Scientist: Which surface of the target does the binder cover? The target is a thioredoxin family protein from the TACK group of archaea, and the binder is a minibinder of 63 residues.
Target sequence: MAYDMDCLSAFKFVDLYRESSLMNKFIYRHIVIYRMWYFMEVIVKIFGTEPPCAKCKATEKVAKEVAEEFSGKVKVVKLSALSEEADRYGVFITPSIVVNDKLVFSGRVPSKNELKKAIEEAMASQP
Starting binder sequence: GDDEDDFVKQNEAILERNVRILQRKGVKDPEEIERFADEYRRAVRRGDGEEAAKLFKDMLKRL

A model of the two together, with the target as the first chain:
Amino acid sequence: MAYDMDCLSAFKFVDLYRESSLMNKFIYRHIVIYRMWYFMEVIVKIFGTEPPCAKCKATEKVAKEVAEEFSGKVKVVKLSALSEEADRYGVFITPSIVVNDKLVFSGRVPSKNELKKAIEEAMASQP
Amino acid sequence: GDDEDDFVKQNEAILERNVRILQRKGVKDPEEIERFADEYRRAVRRGDGEEAAKLFKDMLKRL
């Protein structure tokens, strides 16, 4: 189901309130708020090796296929398991998958259904 | 096979970092660290990444 409501409303709102310097702060806040509400993007980080191992490749394939089902609301990013970002999440084996900031799978290739559920839970937990 | 050797080698570097994380979080007993590392290595050598992940998660939960 395509959401086409309220993008035009957001632009019209900006146009209506373009009359003062205080208007600039108000418009900026509303643009930021609308980006947060309309682009509730979930980031799927796949931590692996370079070159990628077979499980890492399979995980990336699953994640990209699942992301296509969310109509641009899910972004897949590959990262090194030895990076400082991996250390921040406590990545302790490859492949590891972080959804938004939660380490959800470690050391195996998730099924499409498992990854979809993790993404849906992350969407439900966004403020 | 060669793919499993790469898996083991690559995850040894990750084990070393995992040990540093446990030490920073308060795991100071060298025997406890050695036991964890040995169990982790055995799981990785069997190709059982899920068991290796569970070992580390269990250590973190006790902190």

Colleague: The patch combines loops, strand and helix. Loop residues Thr49, Cys53, Ala81, Leu82, Ser83 and Gly90 through Pro95 lie beside strand residues Leu103, Ser106, Gly107 and Arg108, with Ala54, Lys55, Glu84 and Asp87 on helices. Much of it is greasy, notably Leu82, Phe92 and Ile93, while Lys55, Asp87 and Arg108 add charge. Cys53 belongs to the paired-cysteine motif typical of thioredoxins.

Everything here is computed, not measured: each effect comes from comparing the interface scores a structure prediction model gives before and after a change. For the starting binder, the model finds no placement it trusts.

Scientist: Step 1 combines three mutations on helix 1: I14V, N18P and R24K. What happens?

Colleague: The variant ranks lower than the starting sequence, which stays the parent sequence. Neither version has a trustworthy placement, so no contacts can explain the drop. Proline often disturbs the middle of a helix, so N18P may contribute, but the three changes aren't separated.

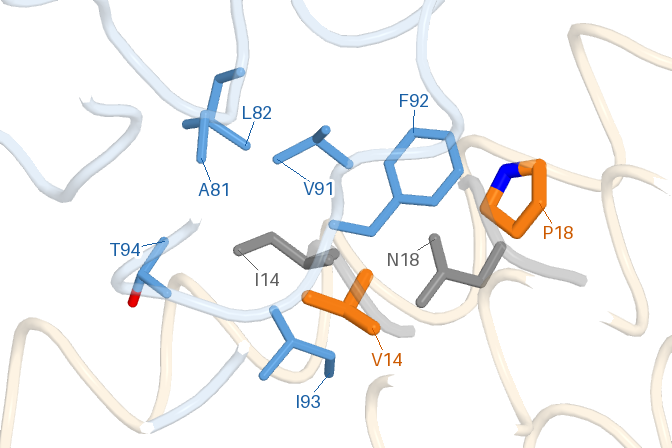
Close-up of I14V and N18P, with the old side chains gray, the new ones orange, and target residues including Leu82, Phe92 and Ile93 blue. Throughout, dashed lines are the polar contacts of just the one model drawn; the description keeps to bonds found in a majority of the models.

Scientist: Step 2 has I14V again, now with K57R on helix 3. Does it differ from the parent sequence?

Colleague: It comes out far ahead in the prediction, and both mutations carry forward. The model now trusts a placement: Val14 rests against the target's Phe92, while Arg57 touches Phe92 and hydrogen-bonds to the backbone of Gly90. Valine's small, greasy side chain plausibly suits Phe92, though the two mutations share the credit.

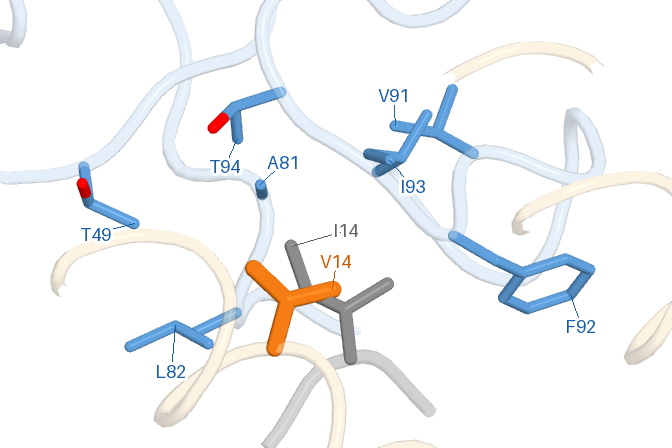
Close-up of I14V near the target's Leu82, Phe92 and Ile93.

Scientist: Step 3 tries N11Y on helix 1, with E50D and R57L on helix 3. What do those residues do beforehand?

Colleague: The trio ranks far lower, so the parent sequence stands. Beforehand, Asn11 touches Ile93 and Thr94 and hydrogen-bonds to Thr94, both side chain and backbone. Glu50 forms a salt bridge with Arg108 and touches Ser106; Arg57 reaches Gly90 and Phe92. Afterwards no trusted placement remains. Leucine can't replace arginine's hydrogen bond, which may hurt, but the loss can't be divided among the three.

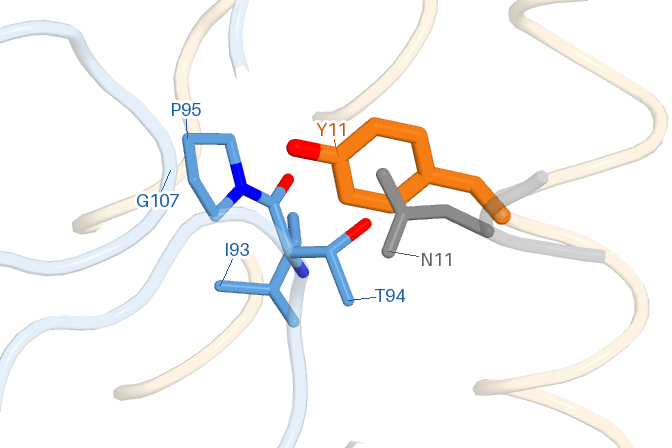
Close-up of N11Y, laid onto the earlier design's pose, near the target's Ile93, Thr94 and Pro95.

Scientist: In step 4, E50D returns, this time with N18M on helix 1. How does the pair fare?

Colleague: A large predicted loss, so neither is kept. Asn18 touches Phe92 and hydrogen-bonds to its backbone; Met18 keeps the touch but loses the bond, as expected of a side chain without a polar amide. Asp50 has no lasting contact, so the salt bridge to Arg108 is gone. Ala53 and Arg57 also lose their contacts, while Val44 gains one with Ile93.

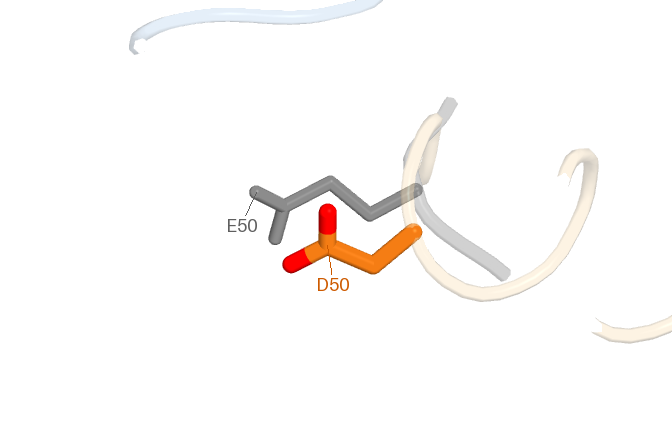
Close-up of E50D, with the old binder laid onto the new pose; no target residue is close enough to be drawn.

Scientist: Step 5 pairs F7Y on helix 1 with L60R on helix 3. Does the added polarity matter?

Colleague: The pair comes out behind in the prediction, and the parent sequence is unchanged. Phe7 touches the target's Lys55; Tyr7 keeps that, adds Ile93 and hydrogen-bonds to the backbone of Thr94. Arg60 still touches Phe92, as Leu60 does. Elsewhere, Asn11, Ala53 and Arg57 each lose a contact. Putting a charge where leucine meets Phe92 may be costly, but the pair doesn't isolate it.

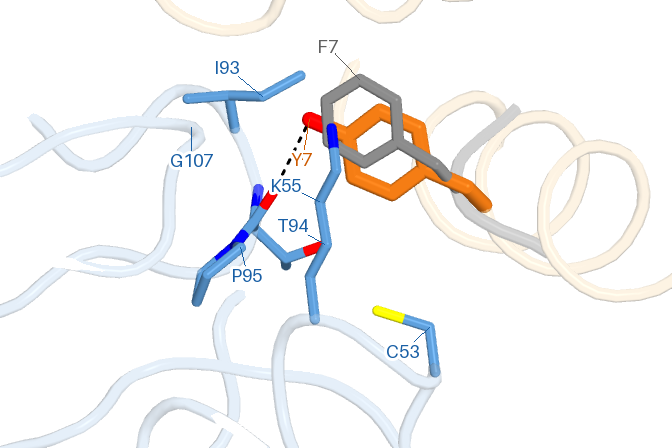
Close-up of F7Y near the target's Lys55, Ile93 and Thr94.

Scientist: Step 6 changes Arg17 on helix 1 and two helix 3 residues: R17M, F56H and L60F. What is at stake?

Colleague: The combination ranks far lower and is dropped. In the parent sequence, Arg17 pairs with the oppositely charged Asp87, hydrogen-bonds to the backbone of Leu82 and Ser83, and touches Leu82. Phe56 and Leu60 both rest against Phe92. None of this survives in a trusted placement. Methionine has no charge to offer Asp87, a likely part of the loss, though three changes arrive together.

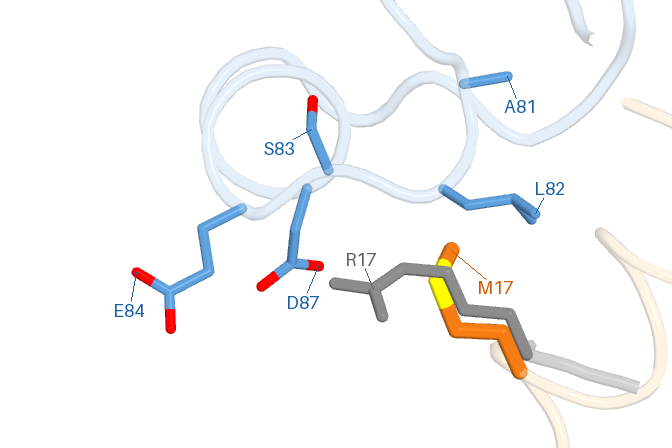
Close-up of R17M near the target's Leu82, Ser83 and Asp87.

Scientist: Step 7 places D6P and N18Y on helix 1. Can tyrosine replace what Asn18 does?

Colleague: Not in this pairing, which ranks lower than the parent sequence. Tyr18 does find partners: it hydrogen-bonds to Asp87 and the backbone of Val91, and touches Val91 and Phe92. But it gives up asparagine's bond to the backbone of Phe92. Pro6 still touches Cys53, as Asp6 does. Asp3, Ala53 and Arg57 lose contacts, so the bulkier tyrosine may shift the fit.

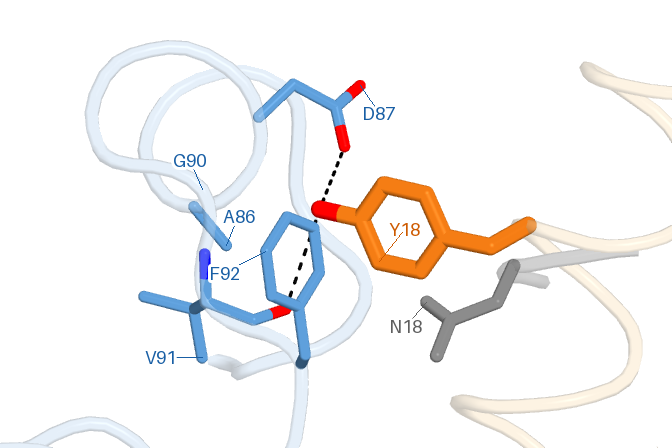
Close-up of N18Y near the target's Asp87, Val91 and Phe92.

Scientist: Step 8 tests D3Q, D6E and R17M, all on helix 1. What becomes of them?

Colleague: Another large predicted loss; the parent sequence stays. Beforehand, Asp3 touches Ala54, Asp6 touches Cys53, and Arg17 holds Asp87 and the Leu82–Ser83 backbone. Afterwards the model trusts no placement. R17M again removes the charge facing Asp87, and again it has company, so its own share is unknown.

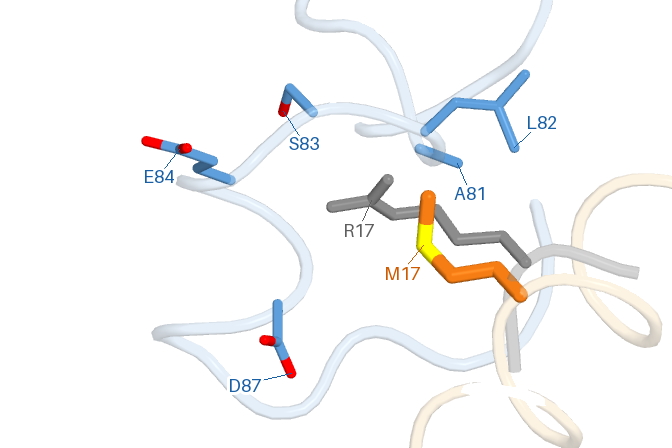
Close-up of R17M near the target's Leu82, Ser83 and Asp87.

Scientist: Step 9 is a single mutation, F56M on helix 3. What does it do against Phe92?

Colleague: It ranks far higher and joins the parent sequence. Because it is alone, the predicted gain belongs to it. Yet the listed contact is the same: Phe56 touches Phe92, and so does Met56. Methionine is greasy and more flexible than phenylalanine, which may ease the fit, but the contacts don't demonstrate that.

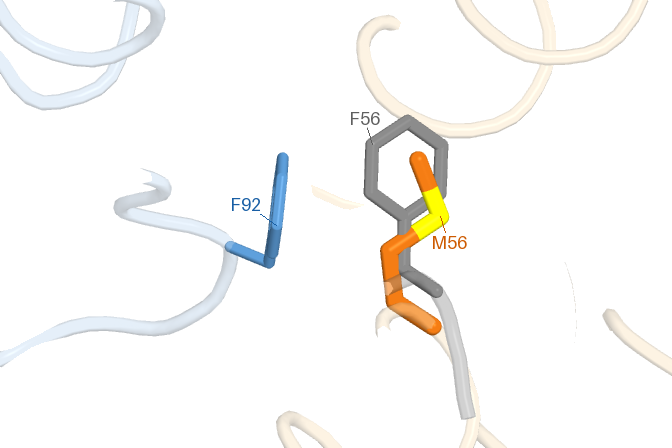
Close-up of F56M near the target's Phe92.

Scientist: Step 10 is also single: K9A on helix 1. Does that lysine reach the target?

Colleague: The result is level with the parent sequence, and the mutation isn't carried forward. Neither Lys9 nor Ala9 makes a lasting contact with the target, which fits a change of little consequence.

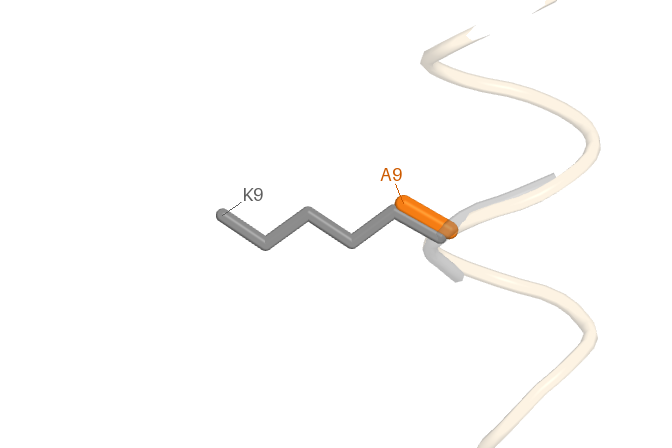
Close-up of K9A; no target residue is close enough to be drawn.

Scientist: Step 11 combines D3Y and Q10N on helix 1 with A53L on helix 3. How do the contacts move?

Colleague: Overall the trio is about even with the parent sequence, which is retained. Tyr3 touches Ala54, as Asp3 does. Asn10 keeps Gln10's hydrogen bonds to Thr49 and the backbone of Pro51 but loses touch with Cys53, perhaps because it is shorter. Leu53 trades Ile93 for Phe92 and Leu103. Phe7 gains Gly107, while Tyr40, Glu50 and Arg57 each lose a contact. Gains and losses may be offsetting one another.

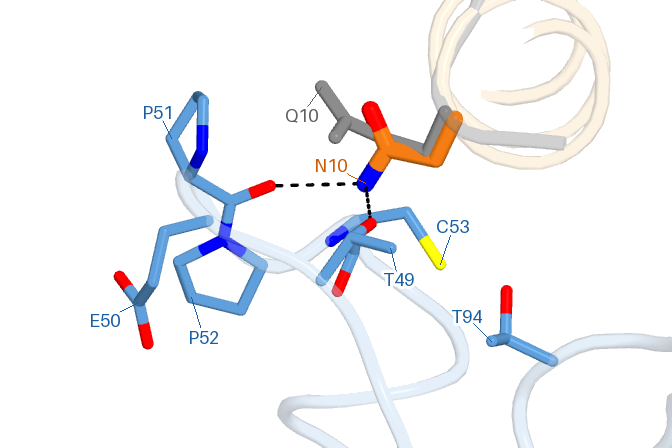
Close-up of Q10N near the target's Thr49, Pro51 and Cys53.

Scientist: Step 12 brings R17Y on helix 1 and M56I on helix 3. Is tyrosine a fair stand-in for arginine?

Colleague: The pair comes out behind, so both are set aside. Tyr17 touches Leu82, Ser83 and Asp87, and hydrogen-bonds to Asp87 and the backbone of Ser83. What it can't supply is a positive charge for Asp87, a plausible weakness. Ile56 still touches Phe92. Asn18 loses its bond to the backbone of Phe92, and Asn11 and Ala13 lose contacts too, so the blame remains shared.

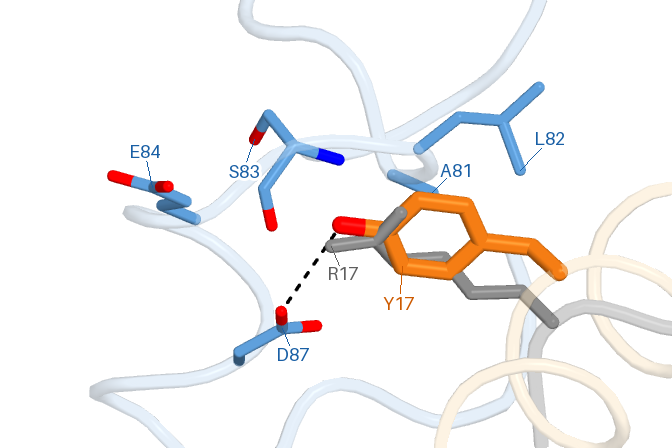
Close-up of R17Y near the target's Leu82, Ser83 and Asp87.

Scientist: Step 13 offers F7H and V14L on helix 1, plus A52F on helix 3. Do larger greasy groups cover more?

Colleague: They do, yet the variant ranks far lower and the parent sequence holds. Leu14 touches Leu82, Phe92 and Ile93, where Val14 touches only Phe92. Phe52 rests against Phe92 and Ile93, where Ala52 has only a fleeting contact with Ile93. But His7 moves from Lys55 to Cys53, and Asn11 loses Ile93 and its bond to the Thr94 backbone. The added bulk may displace neighbors; the trio leaves that open.

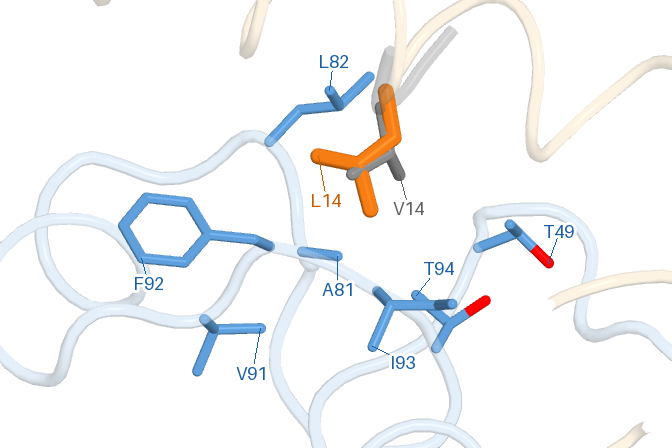
Close-up of V14L near the target's Leu82, Phe92 and Ile93.

Scientist: Step 14 has F7L and Q10L on helix 1 with R57Q on helix 3. What changes?

Colleague: The prediction puts it far behind, and nothing is kept. Leu7 touches Cys53 instead of Lys55. Leu10 still touches Thr49 and Cys53 but can't form Gln10's side-chain hydrogen bonds to Thr49 and the Pro51 backbone. Gln57 retains contact with Phe92, without arginine's charge. Losing polar bonds at position 10 may hurt, though nothing here isolates it.

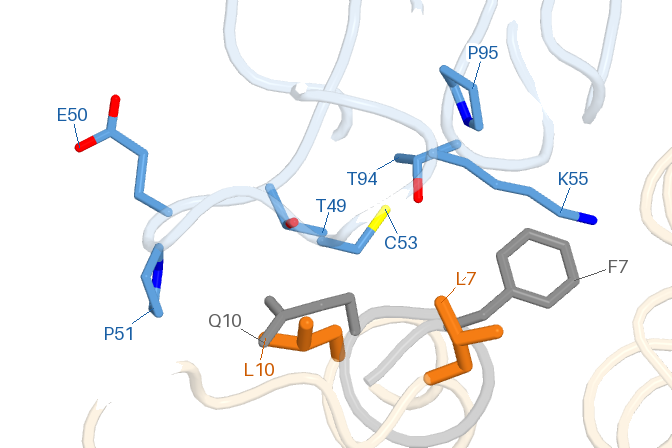
Close-up of Q10L and F7L near the target's Thr49, Cys53 and Lys55.

Scientist: Step 15 returns to V14L, with R17H on helix 1 and G49N at the start of helix 3. Does this combination behave differently?

Colleague: It too ranks far lower, leaving the parent sequence in place. Leu14 again spreads out, touching Ala81, Leu82, Phe92 and Ile93. His17 touches Leu82 and hydrogen-bonds to Asp87, but the salt bridge and the backbone bonds to Leu82 and Ser83 go. Asn49 gains bonds to the backbone of Thr94 and Gly107, while Asn11 loses its contacts with Thr94. Perhaps the new asparagine crowds the old one, but that is a guess.

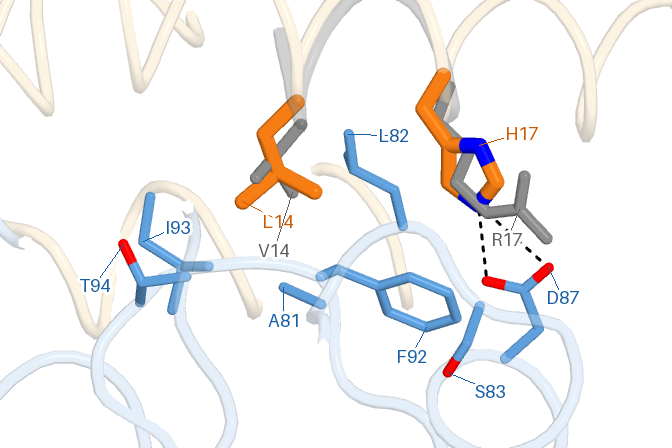
Close-up of V14L and R17H near the target's Leu82, Asp87 and Phe92.

Scientist: Step 16 puts V8I, Q10A and A13P on helix 1. What does removing the glutamine side chain do?

Colleague: The trio ranks higher, and all three mutations enter the parent sequence. Ala10 loses glutamine's side-chain bonds, but its backbone hydrogen-bonds to Thr49 and it still touches Cys53. Pro13 touches Leu82, as Ala13 does, and residue 8 has no lasting contact either way. Asp6 gains a bond to the backbone of Ala54; Asn11 drops its bond to the Thr94 side chain. These contacts don't clearly explain the predicted gain, nor say which mutation brings it.

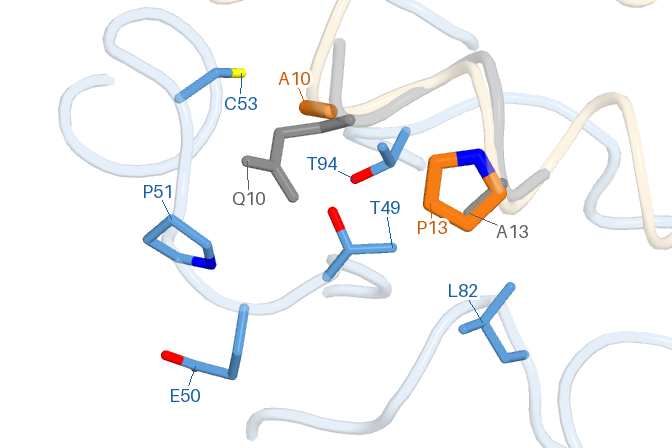
Close-up of Q10A and A13P near the target's Thr49, Cys53 and Leu82.

Scientist: Step 17 makes E50M and A53D on helix 3. Isn't Glu50 the partner of Arg108?

Colleague: It is, yet the pair ranks about level with the parent sequence, which is kept. Met50 still touches Arg108 but gives up the salt bridge and a backbone-to-backbone bond with Ser106. Asp53 keeps Ala53's contact with Ile93 and adds Ser106. That addition may compensate, or the salt bridge may count for less than it appears to.

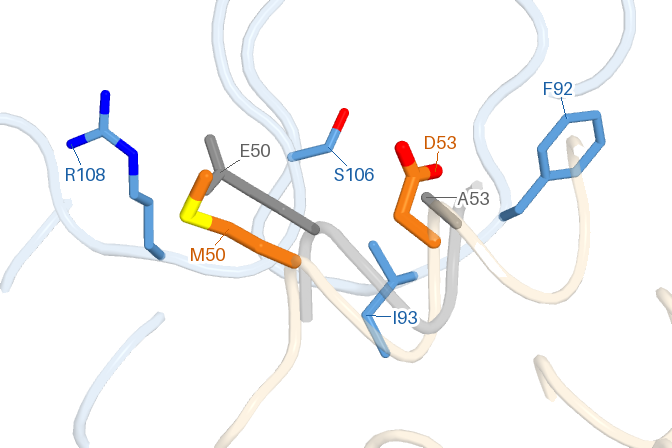
Close-up of E50M and A53D near the target's Ile93, Ser106 and Arg108.

Scientist: Step 18 is N11R alone on helix 1. Does arginine hold on to Thr94?

Colleague: It does, and still the variant ranks far lower, so Asn11 stays. Arg11 touches Ile93 and Thr94 and hydrogen-bonds to Thr94, both side chain and backbone. The only listed loss is Ala10's touch on Cys53. The contacts don't account for so large a drop; arginine's extra size and charge may be poorly tolerated there.

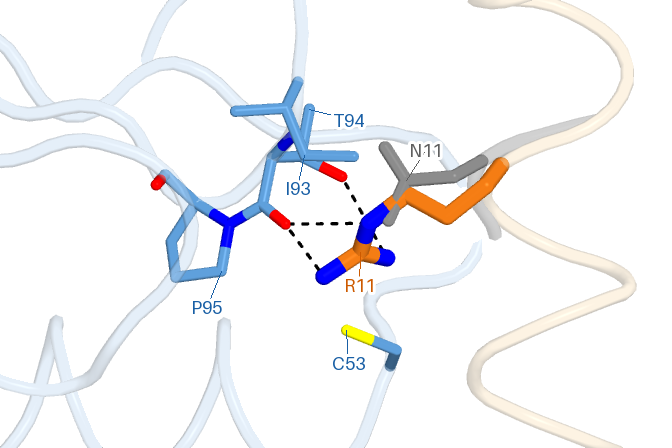
Close-up of N11R near the target's Cys53, Ile93 and Thr94.

Scientist: Step 19 joins F7K on helix 1 with Y40E on helix 2. What do the aromatic residues contribute beforehand?

Colleague: The double mutation brings a large predicted loss, and the parent sequence remains. Phe7 touches Lys55 and Ile93; Lys7 has only a faint contact with Lys55, whose like charge should repel it. Tyr40 touches Ile93 and hydrogen-bonds to the backbone of Phe92, whereas Glu40 only grazes Phe92. Asp6 also loses its contacts with Cys53 and Ala54.

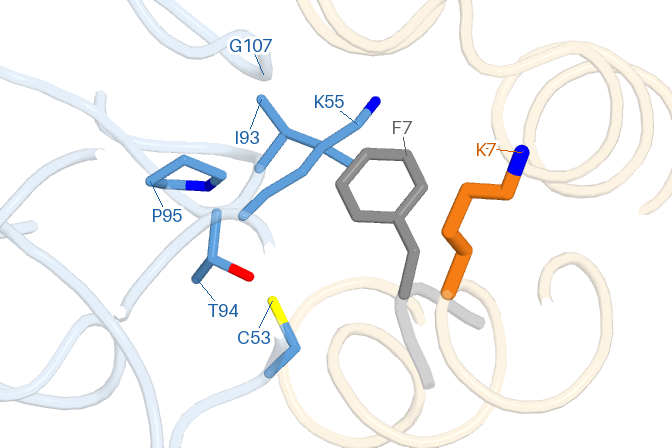
Close-up of F7K near the target's Lys55, Ile93 and Thr94.

Scientist: Which sequence is best overall?

Colleague: The one from step 16, which ranks far higher than the start and has a placement the model trusts. It carries V8I, Q10A, A13P, I14V, F56M and K57R.
Best binder sequence: GDDEDDFIKANEPVLERNVRILQRKGVKDPEEIERFADEYRRAVRRGDGEEAAKLMRDMLKRL

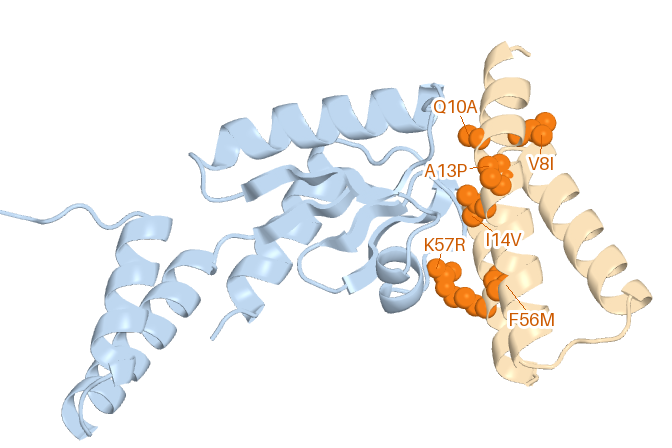
The whole final complex, with the target pale blue, the binder pale orange, and side chains that differ from the start shown as orange spheres.

Scientist: So what does this target want from a binder?

Colleague: The predictions favor a greasy center around Phe92 and Ile93, framed by specific polar contacts. On helix 3, Met56 has the clearest support, since F56M gains on its own. Leu60 also rests on Phe92, and both replacements tried there sit in losing combinations. Arg57 appears useful, with the same caveat. At position 14, valine looks preferable to leucine, which reaches more residues but falls far behind in both of its combinations.

Among the polar positions, Asn11 is the firmest: arginine alone costs a lot. Asn18 seems to want its amide for the Phe92 backbone, and Arg17 its positive charge for Asp87, but every test of either includes other mutations. Phe7 and Tyr40 favor aromatic side chains, again without isolated proof.

Some positions look forgiving. Lys9 can become alanine, and alanine at position 10 is compatible with the best design. Glu50 is ambiguous: aspartate appears only in steep losses, yet methionine beside A53D holds level.

What to avoid, then, is a lysine facing Lys55, a neutral side chain facing Asp87, or bulk added merely to collect contacts. More contacts don't reliably mean a better predicted interface.